# Sequence variants of a minibinder against 4'-phosphopantetheinyl transferase

The target is a 4'-phosphopantetheinyl transferase, an enzyme that transfers the phosphopantetheine arm of coenzyme A to carrier proteins.

Target sequence: MRDTVRLWILPAVLDPDELDRCRAVLDPAERARATALGHPSSRHRFTVAHGALRLLVGALVDAPPEDLAWTEGRYGKPTTTGPAAGLHTSLSYSGDLVAIAVSVGRTVGVDLQHPTPGRDPADLAARFFHPSEVRHVAAGGDLSTRQARFTRLWTRKEAVVKAAGVRLRPYLALPVHRGDVVAVGPAGPHRLTDVATSGAFRVAVALVGTAPYTVRCGTGRRLTDAVAVVASTSSRDHEGRPAVPGRSAHRHRTARRAGDGGAATGDEDSSIDRGP

The site consists mostly of helices and loops. One part includes target R33, H39, S42, R45 and Y93. Another combines the hydrophobic L124, F128, F150 and W154 with several arginines (R119, R127, R167, R169) and the acidic D123 and E158.

The binder has 76 residues and meets the first part mainly through helix 2 and the second through helix 4.

Starting sequence: SLEELQKAVEVFIKTEPDEDLDRQIVDFLVEMSPDEAHKIFKKMAKKSKDKDKVVFVIFYYLLRTPADNEYFFKIR

In silico complex, binder last:
């Protein structure tokens, strides 16, 4: 479905058994990257985010998570190959949460951010954002409103540049406070969506193009449960169940690395550890 | 450890922005006193050619700490 994004918001901090499951499905480059991160919390969140992405996409396409592969695509953006070809993925983590987005046929970006307790963001906005956005943040009557406005704008900017496969710095002044379609330089128009949450954190999703789309949040609050739900639904669809008889499954996609675009992951040779 | 932070900072100074590296630096810095974190930010700002990536690390640090110390935004 070109007009649907699957989204999971999951704990980024897992117990040792679930962490080991995430580590086990990483490819050699991801393992090396995780090992190179010296801070234990950084290794944990990296391992969870990338492992969870592989587990969820693997369940979506009925393939071993370790067989999923990405290559460097156009503009340095990772592109899926193999079983997940045609899927686009994006991940983001902040604090104790990870967000994972999957789309078909349209490049996706996701960003998740927590507001800063006690910090007035107006001066940071004044330094980097478009003047109209600076006024928008500053017009927030109380601190919590200014924080919410800033965090929303930041999340939207990050999501759209991730979808476009560009670095954030040149696009910090790109106004994103009004309207949902923004032009991201040579990557063209992208459509933003704010995702409703139950907490103070913000989540934004962006897809390439101007066409409207829906965001479907996955069920299950723990990684193991979310993967089990996906696997159950995919198995049911492949068995020709009446709910969607003969309809295709979601097309295969890869994670897009967040941040500065240094994320090549996709040269995984198949591992012997194929799950049943 | 402080040695792992120092290695991460040396890589940060010499490389293009990297979200995983930036988040790791922040993970170390939030465990330090504000005064010690400030010393690290001053080193990063002094030695980095791209001061805006230092501002982003300061921004991510501020997102995780209840600080209102505006001197972090002066890059000196």
């Amino acid at each position: 479905m070109r007009d649907t994004v699957r989204l999971w918001i999951l704990p980024a901090v897992l117990d040792p058994d679930e962490l080991d499951r995430c580590r086990a499905v990483l490819d050699p480059a991801e393992r090396a990257r995780a090992t190179a991160l010296g801070h234990p919390s950084s290794r944990h969140r990296f391992t969870v985010a990338h492992g969870a992405l592989r587990l969820l996409v693997g369940a979506l396409v009925d393939a071993p998570p370790e067989d999923l592969a990405w290559t460097e695509g156009r503009y340095g953006k990772p592109t899926t190959t193999g079983p997940a070809a045609g899927l686009h993925t994006s991940l983001s983590y902040s604090g104790d949460l990870v967000a994972i987005a999957v789309s078909v046929g349209r490049t996706v970006g996701v960003d998740l951010q927590h507001p800063t307790p006690g910090r007035d963001p107006a001066d940071l906005a004044a330094r980097f954002f478009h003047p109209s956005e600076v006024r928008h943040v500053a017009a927030g009557g109380d601190l919590s409103t200014r924080q919410a406005r800033f965090t929303r704008l930041w999340t939207r900017k990050e999501a759209v540049v991730k979808a476009a496969g560009v670095r954030l710095r040149p696009y910090l002044a790109l106004p994103v406070h009004r309207g949902d379609v923004v032009a991201v330089g040579p990557a063209g128009p992208h459509r933003l969506t704010d995702v409703a949450t139950s907490g103070a954190f913000r989540v934004a999703v962006a897809l390439v193009g101007t066409a409207p789309y829906t965001v479907r949040c996955g069920t299950g609050r723990r990684l193991t449960d979310a993967v089990a739900v996906v696997a159950s639904t995919s198995s049911r669809d492949h068995e020709g169940r009446p709910a969607v008889p003969g309809r295709s499954a979601h097309r295969h996609r890869t994670a897009r690395r967040a941040g500065d675009g240094g994320a090549a992951t996709g040269d995984e040779d198949s591992s012997i550890d194929r799950g049943p | 450890s402080l040695e792992e932070l120092q290695k991460a900072v040396e890589v940060f100074i010499k490389t293009e922005p990297d979200e995983d590296l930036d988040r790791q630096i922040v993970d170390f810095l939030v465990e330090m006193s504000p005064d010690e974190a400030h010393k690290i930010f001053k080193k990063m700002a002094k030695k980095s050619k791209d001061k805006d990536k230092v501002v982003f690390v300061i921004f991510y640090y501020l997102l995780r700490t209840p600080a209102d110390n505006e001197y972090f935004f002066k890059i000196r």

All structures here are computed, so every effect on binding is a prediction rather than a measurement. Each step mutates the baseline, meaning the best binder so far, and is compared with it.

## Step 1. P17→N

Binder P17 lies in a loop and only grazes target R167. With asparagine here, predicted binding is about the same, and the starting design remains the baseline. The pose shifts, and N17 hydrogen-bonds to R167. Binder E19 also approaches target D269, a pairing of like charges that may offset the gain.

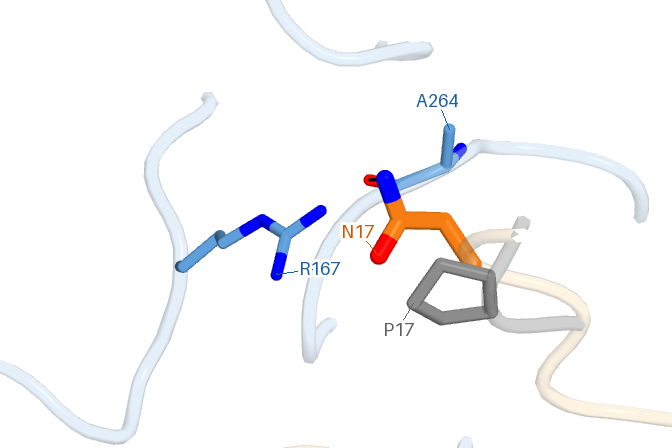
P17→N near target R167 and A264, with the old binder laid onto the new pose, the old side chain gray, the new one orange and target residues blue. The close-ups each come from a single predicted structure, whose polar contacts are dashed; the discussion ignores those that don't recur across predictions.

## Step 2. N69→S

In binder helix 5, N69 has only marginal contact with target R119. The serine variant is predicted to bind better and becomes the baseline. S69 hydrogen-bonds to target D123, and in the shifted pose the backbone of binder T65 bonds to R119. The short hydroxyl side chain probably suits the spacing to the aspartate.

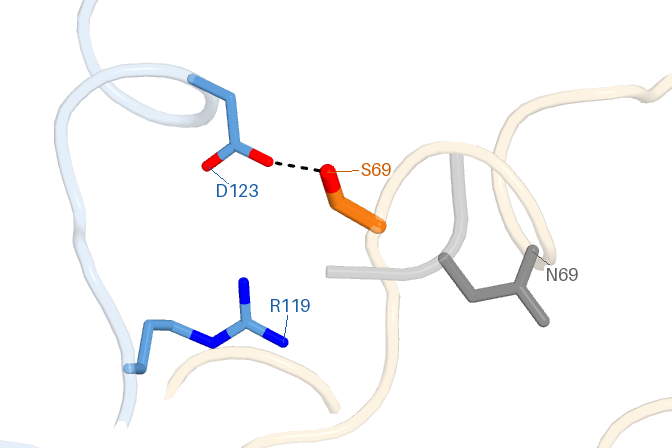
N69→S with target R119 and D123, the old binder superimposed on the new pose.

## Step 3. F56→E

F56, in binder helix 4, rests against target R169 and L172. When it becomes glutamate, the modelled interaction gets much stronger, and the mutation is carried forward.

E56 forms a salt bridge with target R167 and a hydrogen bond to the backbone of R169, while still lying against that residue. The pose shifts, and binder D50 also pairs with R167. This basic loop likely prefers a carboxylate, which complements its charge and accepts backbone hydrogen bonds as a phenyl ring cannot.

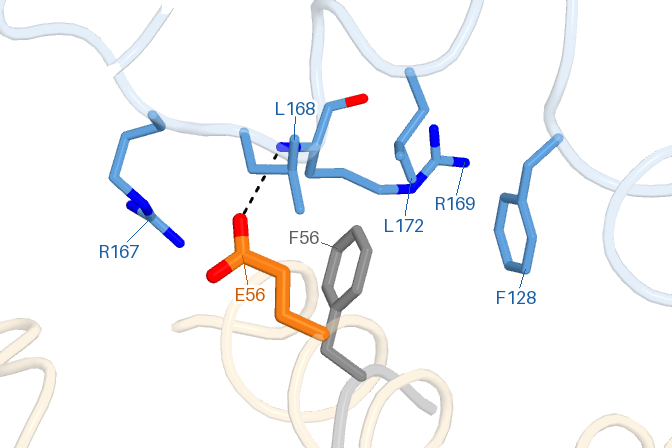
F56→E among target F128, R167, L168, R169 and L172.

## Step 4. F28→Y

The ring of binder F28, in helix 2, lies against target H39. Tyrosine performs about equally in silico and is not kept. Y28 preserves the packing and adds a hydrogen bond to the H39 backbone, which may do little more than replace a bond to water.

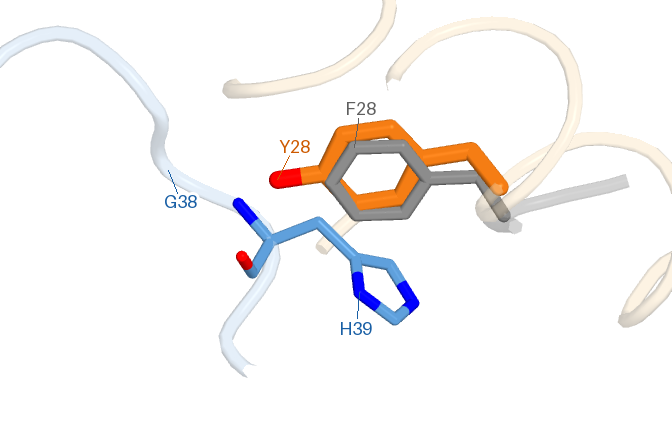
F28→Y beside target G38 and H39.

## Step 5. T65→Y

Binder T65, in the loop after helix 4, brushes target T116 and R119. The tyrosine variant underperforms in silico, so the baseline stands. Y65 finds no stable partner. Despite some gains elsewhere, the binder loses the hydrogen bond from its A67 backbone to target R119 and the salt bridge from its E70 to target R127. The bulky ring may unsettle the loop and the following helix.

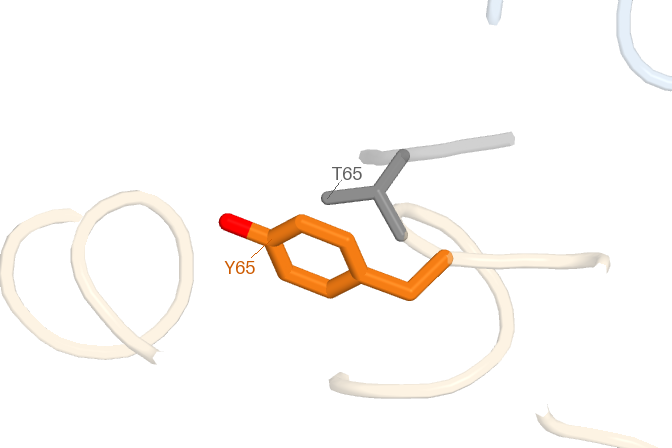
T65→Y, with no target residue near enough to be drawn.

## Step 6. F28→K and D52→E

Binder F28 contacts target H39, while D52, in helix 4, leans on target R169. The double mutant is predicted to bind worse and is set aside.

E52 gains a salt bridge with R169, but K28 scarcely reaches H39, and binder Q24 and D27 lose hydrogen bonds to target H39 and S42, respectively. Removing the ring plausibly loosens this part of helix 2, although neither mutation is tested alone.

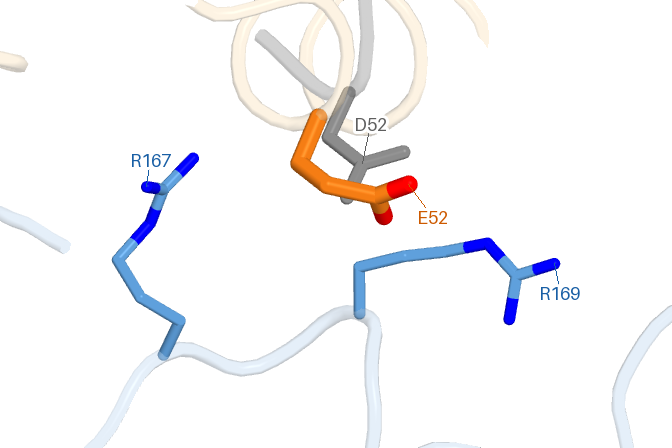
D52→E with target R167 and R169.

## Step 7. Y60→L and A67→E

Y60, in binder helix 4, packs against target W154, E158 and L168 and hydrogen-bonds to E158. The binder's loop residue A67 bonds to target R119 through its backbone. With both replaced, the modelled interaction gets weaker, and neither mutation is retained.

L60 and E67 make only glancing contacts, and the bridge from binder E70 to target R127 disappears. Leucine offers E158 no polar partner, which may matter, but the disturbed loop could equally account for the result.

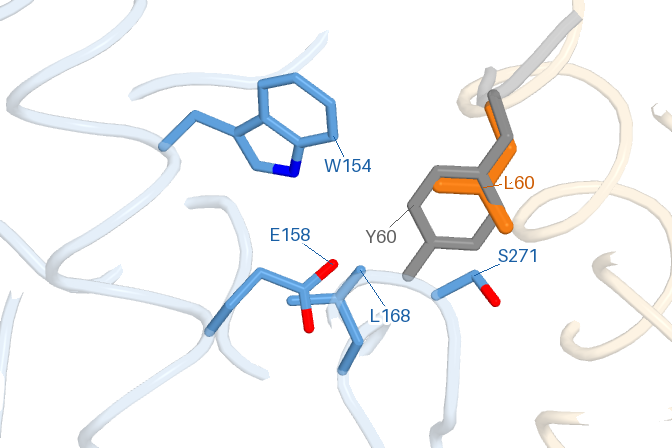
Y60→L with target W154, E158, L168 and S271.

## Step 8. L62→R

In helix 4, binder L62 sits against target L124 and makes a backbone hydrogen bond to target R119. Arginine is predicted to bind worse, so leucine stays. R62 keeps both contacts, yet binder A67, S69 and E70 lose their links to target R119, D123 and R127, respectively. A positive charge near these arginines may push that stretch of the binder away.

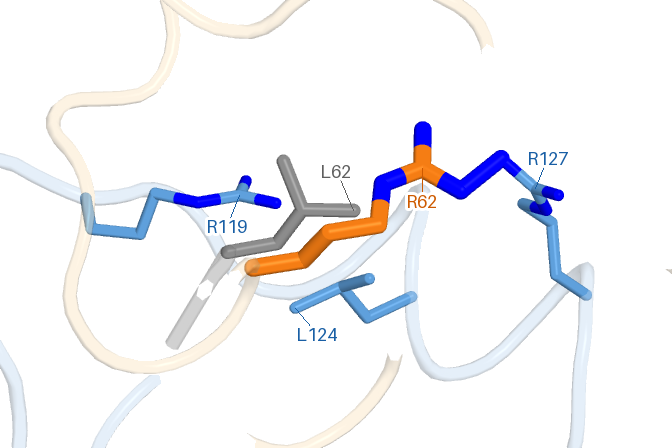
L62→R near target R119, L124 and R127.

## Step 9. F59→L and Y60→R

Binder F59, in helix 4, nestles among target F128, F150, W154 and L172. Its neighbor Y60 touches target W154 and L168 and hydrogen-bonds to E158. This variant outperforms the baseline in silico and replaces it.

L59 retains contact with F128 and W154, and R60 forms a salt bridge with E158. Binder E56 also gains packing and a backbone hydrogen bond at target L168. A preference for a polar partner at E158 would fit both this result and step 7, but the benefit cannot be assigned to either mutation alone.

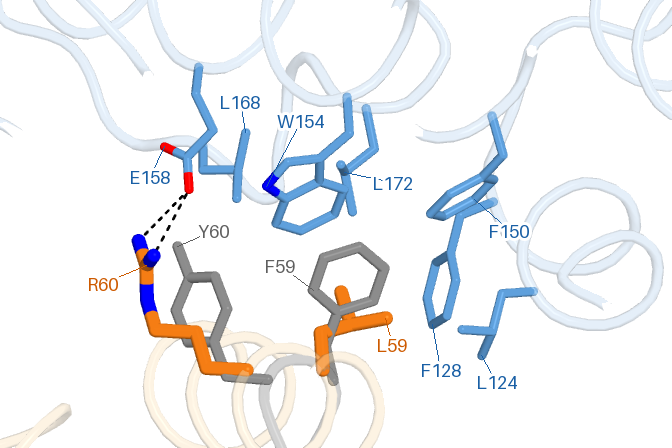
F59→L and Y60→R among target residues including F128, F150, W154 and E158.

## Step 10. E19→D

Binder E19, in helix 2, forms a salt bridge with target K162. Shortening it to aspartate leaves predicted binding essentially unchanged, and the baseline keeps E19. D19 loses the bridge and only skims target Y93, suggesting that this ion pair contributes little.

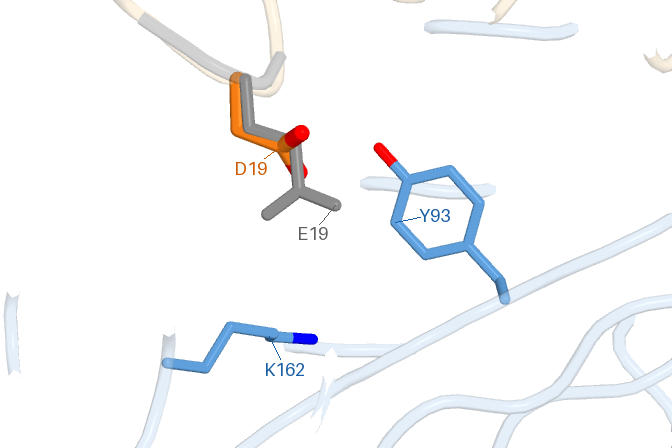
E19→D with target Y93 and K162.

## Step 11. R23→S and P66→N

R23, in binder helix 2, lies against target Y93 and bonds to its backbone. The binder's loop residue P66 lightly touches target residues T116 to R119. Together the mutations make no clear difference in silico and are not adopted. S23 hydrogen-bonds to target R45, and N66 to the backbone of target P117 and R119. These bonds may simply compensate for the lost Y93 contacts.

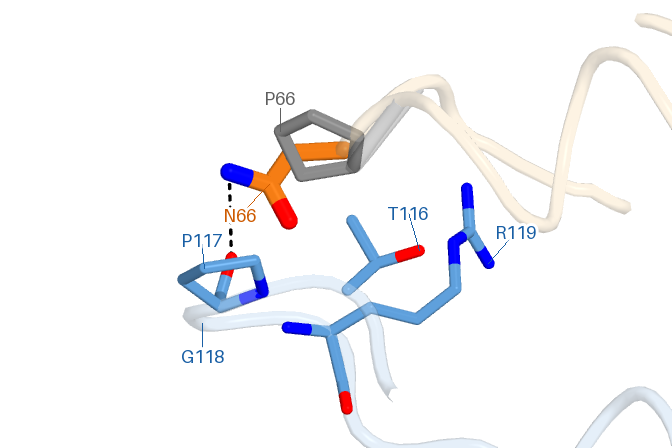
P66→N along target T116, P117, G118 and R119.

## Step 12. V11→D and Q24→N

Binder V11, in helix 1, has no persistent target contact. Binder Q24, in helix 2, fits against target L37, H39 and S42 and bonds to the backbone of G38 and H39. The variant is predicted to bind about as well as the baseline, which is retained. D11 likewise finds no partner, while N24 keeps both hydrogen bonds and most of the packing, so the shorter amide appears sufficient.

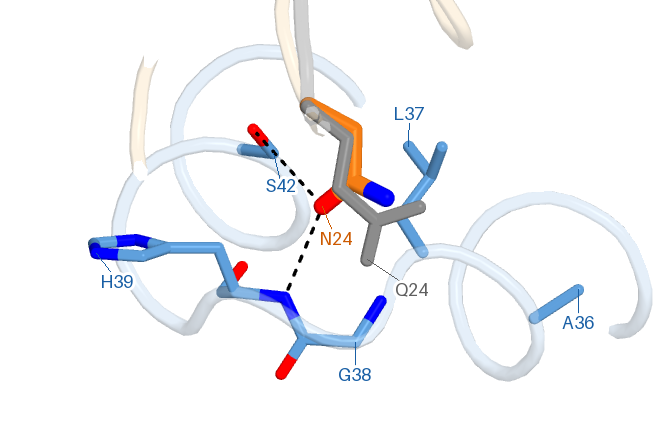
Q24→N with target A36, L37, G38, H39 and S42.

## Step 13. R23→M

Binder R23, which both packs against and hydrogen-bonds to target Y93, now becomes methionine. The modelled interaction holds roughly steady, and the baseline is unchanged. M23 keeps the packing without the hydrogen bond. Together with step 11, this suggests that arginine is dispensable here.

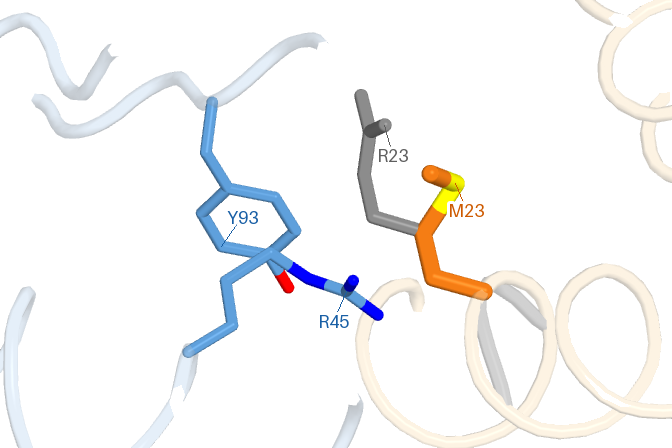
R23→M near target R45 and Y93.

## Step 14. E31→H

In helix 2, binder E31 touches target H39 and hydrogen-bonds to it. Histidine gives similar predicted binding and is not carried forward. The pose shifts, H31 has no lasting target contact, and binder E19 nears the acidic target residues D111 and E158. The contacts do not explain why this is tolerated.

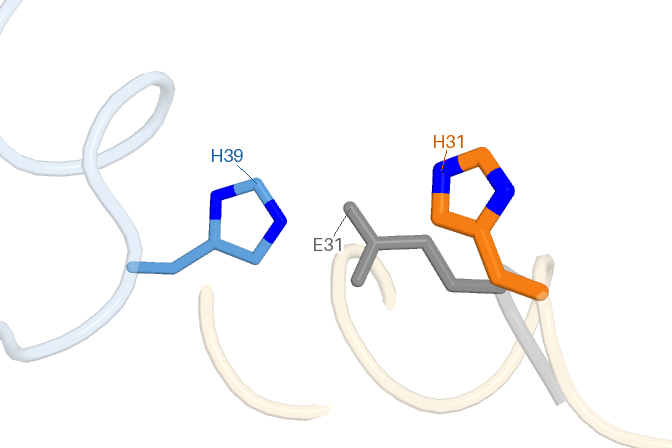
E31→H with target H39.

## Step 15. E4→A

Binder E4, in helix 1, rests on target G38. The alanine variant roughly matches the baseline in silico and does not replace it. A4 hardly reaches G38, so the original contact is probably peripheral.

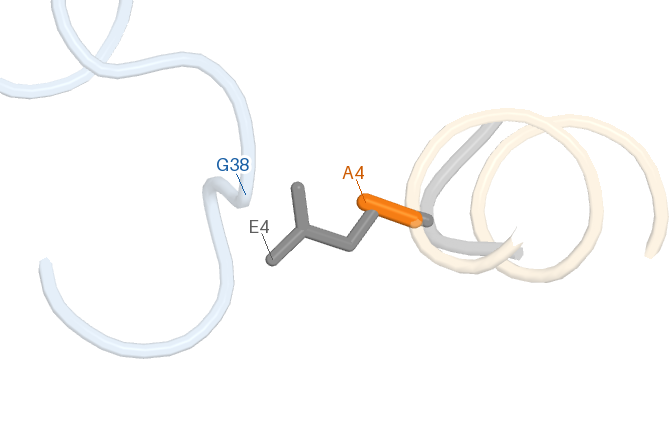
E4→A beside target G38.

## The best design

The best design comes from step 9 and carries F56→E, F59→L, Y60→R and N69→S. It is predicted to bind far better than the start, and its interface is modelled with confidence.

Final sequence: SLEELQKAVEVFIKTEPDEDLDRQIVDFLVEMSPDEAHKIFKKMAKKSKDKDKVVEVILRYLLRTPADSEYFFKIR

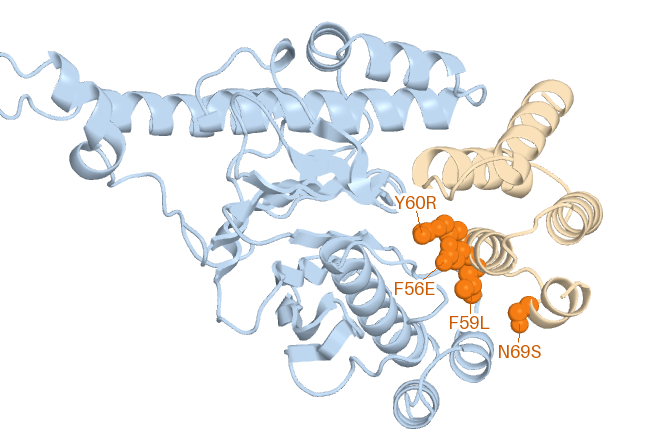
The whole final complex, with the target pale blue, the binder pale orange and side chains that differ from the start as orange spheres.

## What this target wants from a binder

The predictions most strongly favor an acidic side chain at binder position 56, facing the target's R167–R169 loop. They also favor a small hydrogen-bond donor at 69, opposite target D123. Leucine at 59, against target F128 and W154, and arginine at 60, opposite target E158, are favored as a pair.

On the other side of the modelled interface, binder D18, D20 and D27 pair with target R33 or R45, though no step tests them. Either amide serves at binder position 24, and phenylalanine or tyrosine at 28. Positions 4, 11, 17, 19, 23, 31 and 66 tolerate the replacements tried, and an extra hydrogen bond often brings no predicted gain.

The predictions disfavor arginine at 62 and a bulky ring at 65, as well as F28→K with D52→E and Y60→L with A67→E. Most of these variants break the links from binder A67 and E70 to target R119 and R127, so the models favor keeping position 62 hydrophobic and avoiding changes that unseat the following loop and helix 5.